Scientist: The target is a nucleotidyltransferase family protein from Bifidobacterium: MTRMMSVSEHVKTADDAPSMAAEHRAEQADLTPGRIASVARPIALRNRVSELYLFGSMARGEGKADSDIDFIYQFAPDANPQIDLIALRDELEHAFGRSVDLVRKTYVTDSQHDRLRELQRVLFANSITSKPMFRIV

The starting binder is a nanobody: EVQLVESGGGLVQAGGSLGLSCSASGLDIESYKMGWYRQAPGKQREFVARIYYDRSISYADTVKGRFTISRDNAKNTVYLQMNSLKPEDTAVYYCSSRPLGEERYWGQGTLVTVSS

Predicted starting complex, target first:
Amino acid sequence: MTRMMSVSEHVKTADDAPSMAAEHRAEQADLTPGRIASVARPIALRNRVSELYLFGSMARGEGKADSDIDFIYQFAPDANPQIDLIALRDELEHAFGRSVDLVRKTYVTDSQHDRLRELQRVLFANSITSKPMFRIV
Amino acid sequence: EVQLVESGGGLVQAGGSLGLSCSASGLDIESYKMGWYRQAPGKQREFVARIYYDRSISYADTVKGRFTISRDNAKNTVYLQMNSLKPEDTAVYYCSSRPLGEERYWGQGTLVTVSS
Repeated sequence: MTRMMSVSEHVKTADDAPSMAAEHRAEQADLTPGRIASVARPIALRNRVSELYLFGSMARGEGKADSDIDFIYQFAPDANPQIDLIALRDELEHAFGRSVDLVRKTYVTDSQHDRLRELQRVLFANSITSKPMFRIV
Repeated sequence: EVQLVESGGGLVQAGGSLGLSCSASGLDIESYKMGWYRQAPGKQREFVARIYYDRSISYADTVKGRFTISRDNAKNTVYLQMNSLKPEDTAVYYCSSRPLGEERYWGQGTLVTVSS
């Protein structure tokens, strides 16, 4: 089966709560996809996000205390993307206490006109479709 | 191989200014998220300033209005201009480069000491 660009194939429910020990501040290092999803989902919804996926090192269970959190997003049609993207990034970064990267879904799915950009896009899309991804919204 | 080399650290009086540089090799900084972080003794590394690949910029609240991040793509170098320095700005400053979806590369750090 050819592994096509599908951001939804890796949807899964993750763990509920981490251990109680020292956890509220030290747990920045132990964020699971499930905890990321539970924090990010309400933020995404009030910022008019219609799709949100976790990818990257946090989705692979390879995250560190200072690792960025990577999301693929799509806004609802009624969003103002320029304003809503800034608000979304700011709220997510405050909630997680670390940098957040937001990649537009169409960057992953749509071909680019420029040959260098298209090569970069294809390499990126291939790198994430072979690895875990979690749908949040 | 990616290498990030910071320079420009040193001893400076409170209220003074200092400029840091981060020279990159093995990557083109124009295509990467570049940033500055710092770590004071006994503290965790914290964000200072970041310039995204779309040229947007973010600063930590504690440095807004005093620090300026910039880049020179031709020299493949990122800068941090630090003005109105305070003793609490004393730290080792690290340059970072982030490939999307992967872990960051870090420089070796450069020490900035701000004396009263």

Both are numbered sequentially, without an antibody scheme. How does the nanobody sit?

Colleague: Every structure and outcome here is a computed prediction, with no experimental measurement behind it. Binder K33 in CDR1 and R98 and R104 in CDR3 form salt bridges with an acidic patch, target D68, D70 and D101. Binder L100 rests against target D101, V103 and F124. In CDR2, R50 and Y52 reach target E93.

Scientist: What does the CDR2 swap Y53R do?

Colleague: Binder Y53 has no lasting target contact. The variant comes out ahead in the prediction and becomes the parent. R53 finds no partner either, but binder D54 gains a salt bridge to target R89, while binder E102 loses one to target R60. The benefit may be indirect.

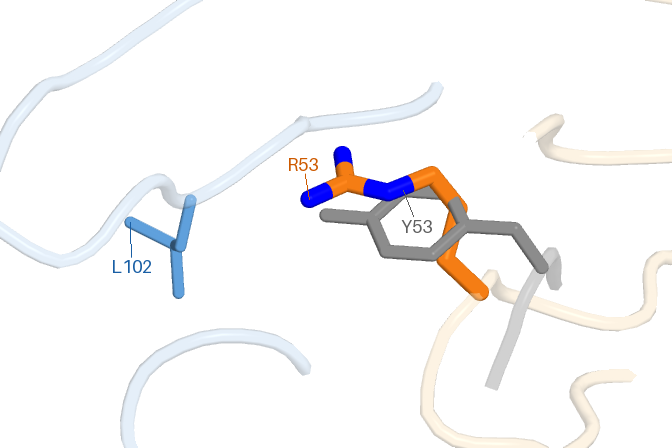
Y53R near target L102, with the old side chain gray, the new one orange and the target blue. These views use one predicted model apiece and draw its polar contacts as dashes; the discussion ignores those that don't recur across predictions.

Scientist: And S31Q+S58K, in CDR1 and CDR2?

Colleague: Neither serine steadily touches the target. The pair is predicted to be harmless but no improvement, so the parent stays. Q31 remains free, and K58 forms a salt bridge with target E93, to no evident net benefit.

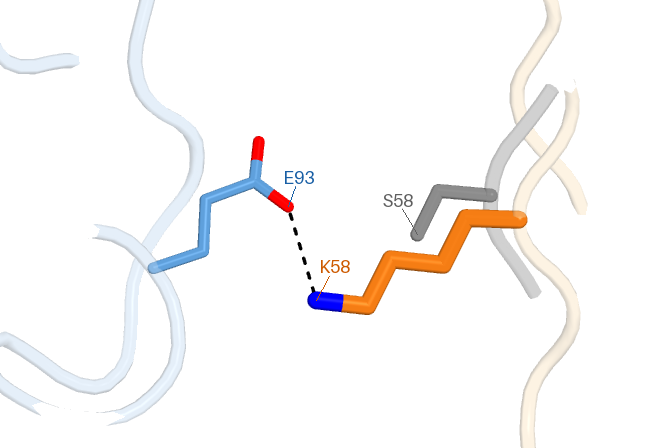
S58K beside target E93.

Scientist: What about S31Q+R50Q?

Colleague: Binder S31 is free, while R50 pairs with target E93 and hydrogen-bonds to target S99. This is predicted to be helpful, and both swaps carry forward. Q31 lies against target Q120, and Q50 keeps the hydrogen bond without the salt bridge. That bridge seems dispensable, though neither swap can take sole credit.

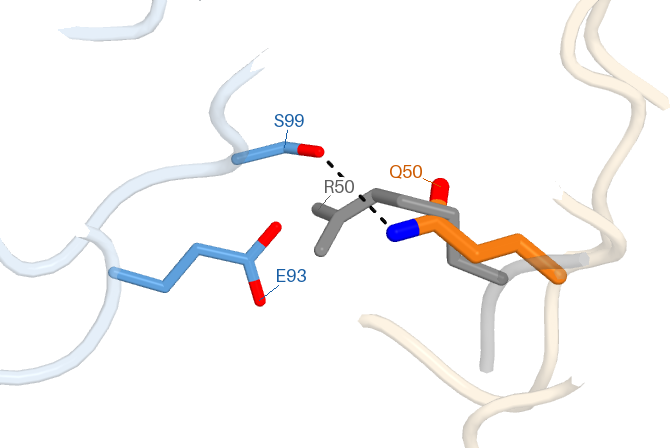
R50Q with target E93 and S99.

Scientist: How does G101N+E103D fare in CDR3?

Colleague: The backbone of binder G101 hydrogen-bonds to target S57, R60 and D70, and binder E103 to target S57 and S67. The variant falls behind in the prediction. Neither new residue holds a contact, the pose shifts, and binder D54 loses its bridge. Perhaps the loop needs glycine's flexibility, glutamate's reach, or both.

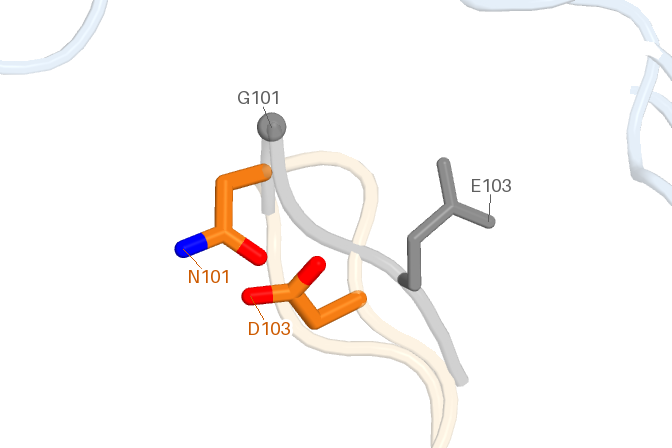
G101N+E103D, with the old binder overlaid on the new pose.

Scientist: What happens with Y52D+R53Y?

Colleague: Binder Y52 leans on target R89 and hydrogen-bonds to target E93, while binder R53 has no partner. The pair is predicted to be very harmful. No reliable pose emerges, but replacing an aromatic ring with a negative charge near target E93 is a plausible cause.

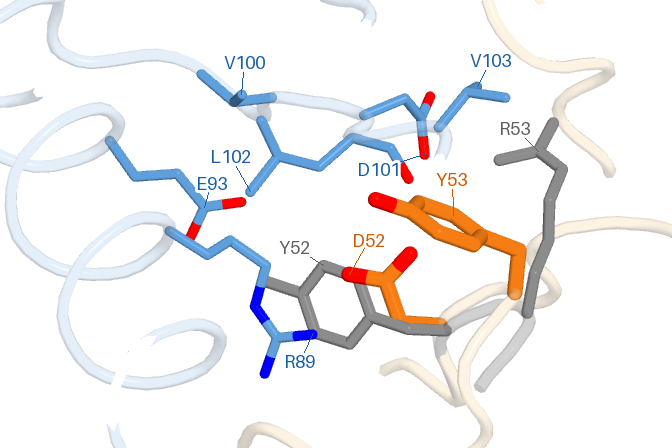
Y52D+R53Y overlaid on the parent's pose, near target R89, E93 and V100 to V103.

Scientist: And P99Y alone, in CDR3?

Colleague: Binder P99 makes no stable contact. The swap comes out behind in the prediction. The tyrosine gains no contact, and the bridges from binder D54 and E102 to target R89 and K131 disappear. Removing proline may loosen the loop.

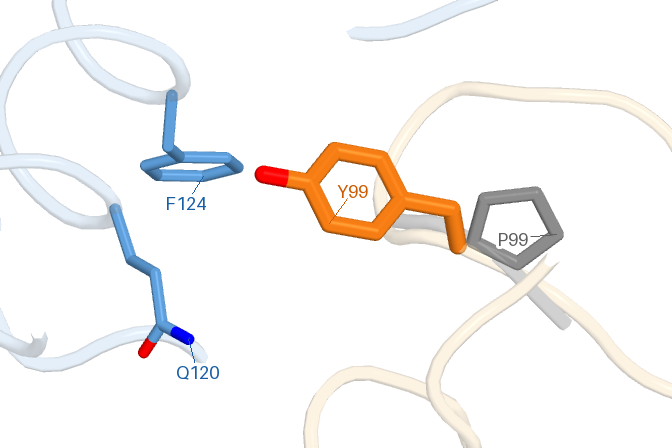
P99Y near target Q120 and F124.

Scientist: What about E30S+Q31D in CDR1?

Colleague: Binder E30 forms a salt bridge with target R117, and binder Q31 touches target Q120. These swaps are predicted to be harmful. Both contacts vanish, possibly because the shorter side chains cannot reach. CDR2 gains hydrogen bonds but loses the D54 bridge, and binder G101 lets go of target D70.

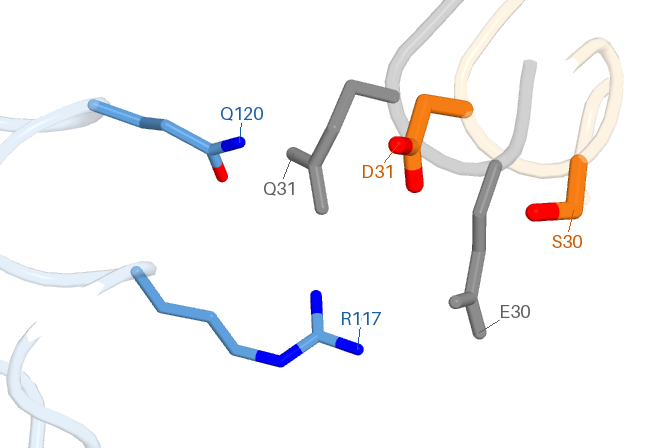
E30S+Q31D with target R117 and Q120.

Scientist: How about Y52E+E103K?

Colleague: Binder Y52 engages target R89 and E93, and binder E103 reaches target S57 and S67. The prediction puts this variant far behind. There is no dependable pose to inspect. Trading the tyrosine for an acid is again suspect, though the charge reversal in CDR3 could contribute.

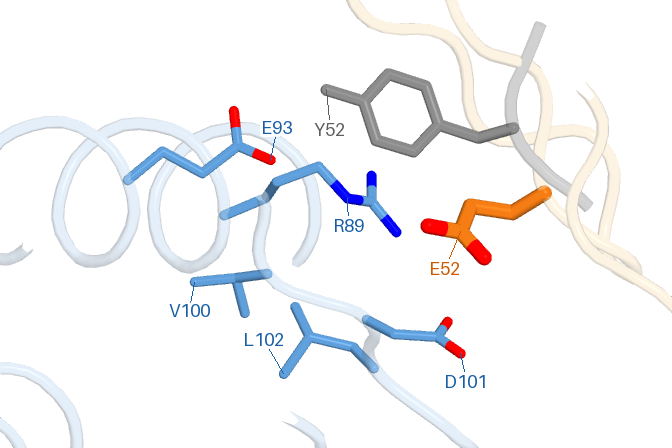
Y52E among target R89, E93 and V100 to L102.

Scientist: What does P99Y+L100P give?

Colleague: Binder P99 is free, and L100 sits against target D101, V103 and F124. This variant comes out far ahead in the prediction and becomes the parent. P100 keeps those contacts and Y99 now meets target F124, although the bridges from binder D54 and E102 are lost. Since P99Y alone falls behind, the neighboring proline probably shapes the loop so the ring can land. L100P by itself is untested.

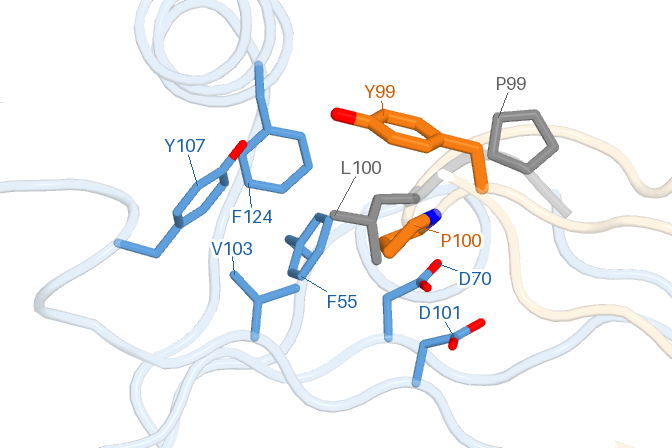
P99Y+L100P with target F55, D70, D101, V103, Y107 and F124.

Scientist: And S58N+R104P?

Colleague: Binder S58 only grazes target R89, D90 and E93, while binder R104 pairs with target D68. The combination is predicted to be strongly harmful. N58 hydrogen-bonds to target E93, binder Y99 bonds to target Y107, and the D54 bridge returns, but P104 has no partner. Losing a charge at the acidic patch, or constraining the backbone there, probably outweighs those gains.

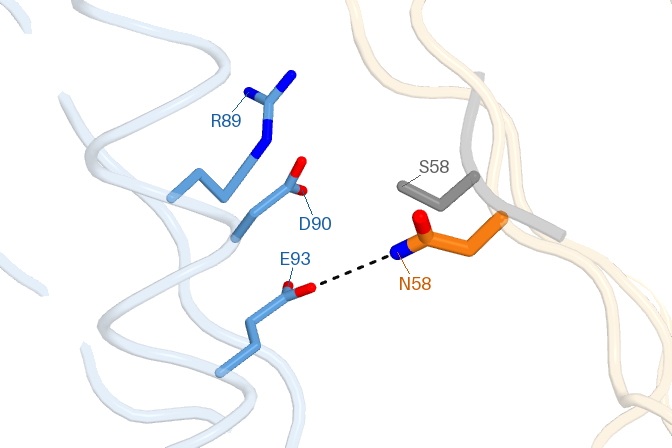
S58N beside target R89, D90 and E93.

Scientist: What comes of R53M+R98N?

Colleague: Binder R53 lacks a steady contact, whereas R98 bridges to target D68, D70 and D101. The variant lands far behind in the prediction. Its pose is unresolved, likely because a short, neutral asparagine cannot replace arginine among those acids, although the two swaps are not separated.

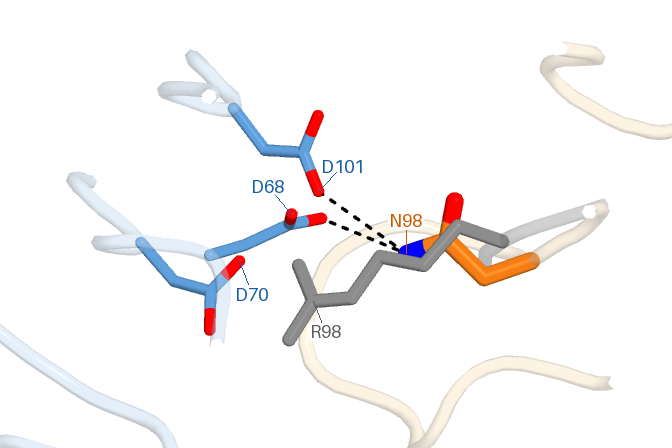
R98N with target D68, D70 and D101.

Scientist: How does Y52H+S56R do in CDR2?

Colleague: Both old residues hydrogen-bond to target R89, and binder Y52 also bonds to target E93. The pair is predicted to be harmful. H52 still rests on target R89 but makes neither hydrogen bond. R56 touches target I86 while bringing its positive charge close to target R89. Lost bonds and repulsion may both matter.

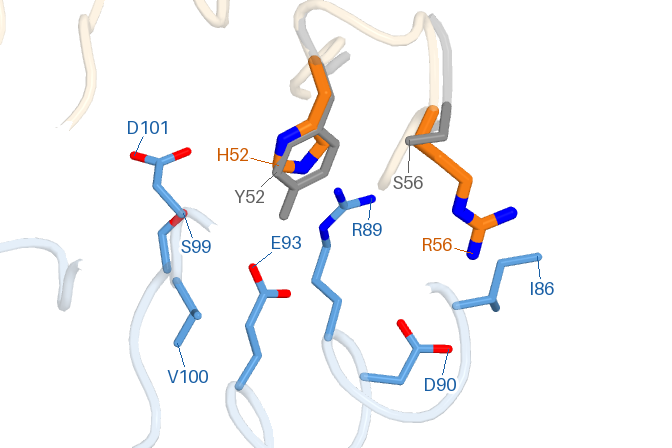
Y52H+S56R with target residues including I86, R89 and E93.

Scientist: What about Y99K+R104N?

Colleague: Binder Y99 lies on target F124, and binder R104 pairs with target D68. In the prediction, this comes out far behind. K99 holds no contact and N104 merely brushes target D68. Losing both aromatic packing and a salt bridge apparently outweighs new hydrogen bonds from binder Y52 and S58 to target V100 and E93.

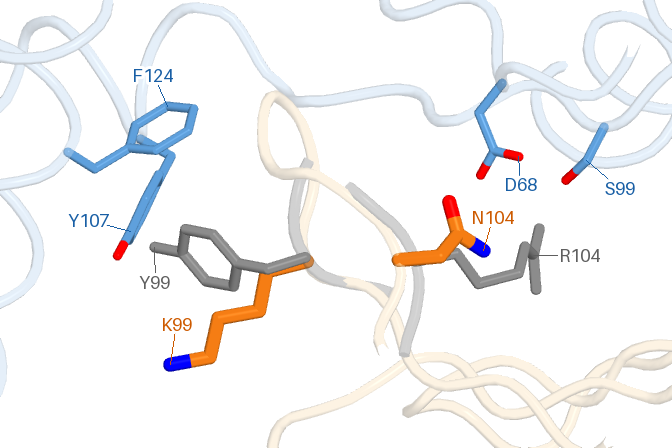
Y99K+R104N with target D68, S99, Y107 and F124.

Scientist: And Q31R+Y99D?

Colleague: Binder Q31 now just skims target Q120, while binder Y99 rests on target F124. These swaps are predicted to be very harmful. Neither replacement finds a partner, though the same CDR2 hydrogen bonds appear. A charged side chain seems a poor substitute for a ring against phenylalanine, but Q31R may share the blame.

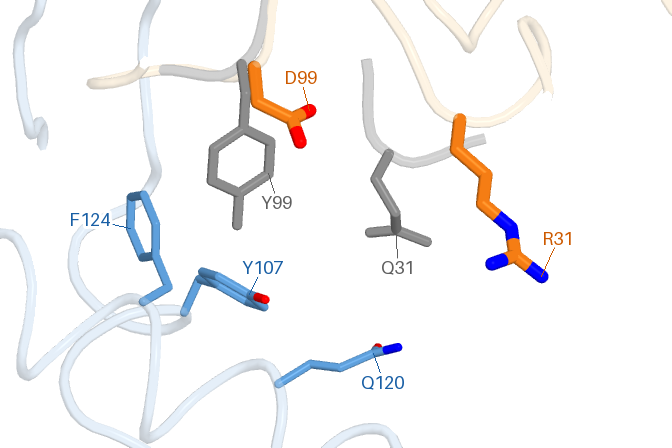
Q31R+Y99D near target Y107, Q120 and F124.

Scientist: What does D54L+R55G do in CDR2?

Colleague: Binder D54 lightly touches target L85, and binder R55 has no steady partner. The pair is predicted to be helpful and is kept. L54 only grazes target Y73 and L85, and G55 stays free. Elsewhere, binder S56 settles against target I86 and binder Y99 hydrogen-bonds to target Y107. Leucine may suit these hydrophobic neighbors, and glycine may ease the turn.

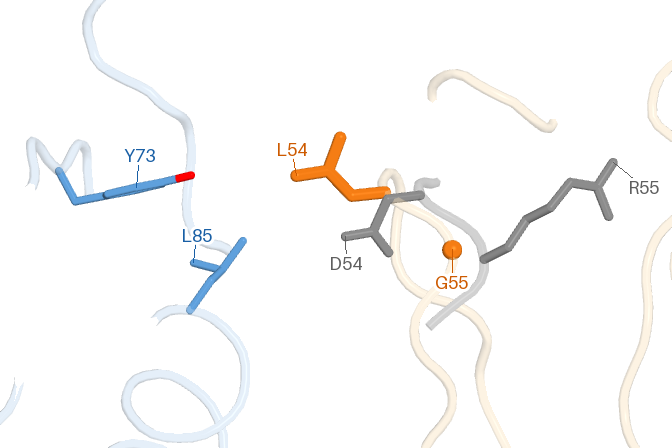
D54L+R55G near target Y73 and L85.

Scientist: Which design is best overall?

Colleague: The one carrying S31Q+R50Q+Y53R+D54L+R55G+P99Y+L100P, which has a confidently modelled interface and comes out far ahead of the start in the prediction: EVQLVESGGGLVQAGGSLGLSCSASGLDIEQYKMGWYRQAPGKQREFVAQIYRLGSISYADTVKGRFTISRDNAKNTVYLQMNSLKPEDTAVYYCSSRYPGEERYWGQGTLVTVSS

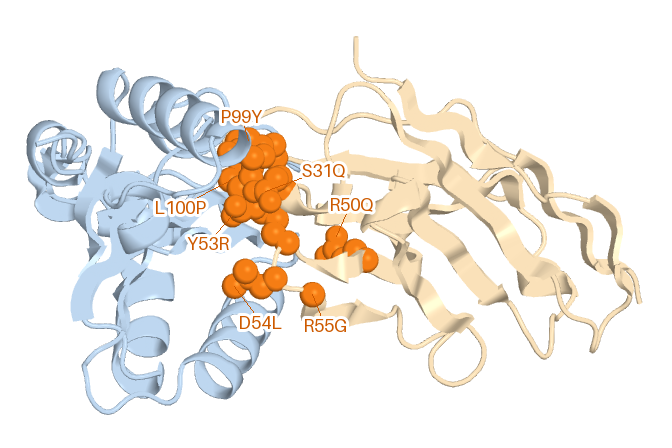
The final complex, with the target pale blue, the binder pale orange and the changed side chains as orange spheres.

Scientist: So what does this target want from a binder?

Colleague: The predictions favor positive side chains at binder K33, R98 and R104, facing the acidic patch of target D68, D70 and D101. They favor binder Y99 and P100 together, the ring meeting target F124 and Y107 and the proline covering target F55, D101 and V103, followed by a glycine whose backbone reaches target D70.

In CDR2, they favor tyrosine at 52 against target R89 and E93, with neutral, polar residues at binder 50 and 56. In CDR1, glutamate at 30 complements target R117.

They argue against acids at binder 52, charges at 99, arginine at 56 and removing the arginines at 98 or 104, though each warning rests on paired swaps. Extra hydrogen bonds elsewhere do not appear to repay the loss of these main contacts.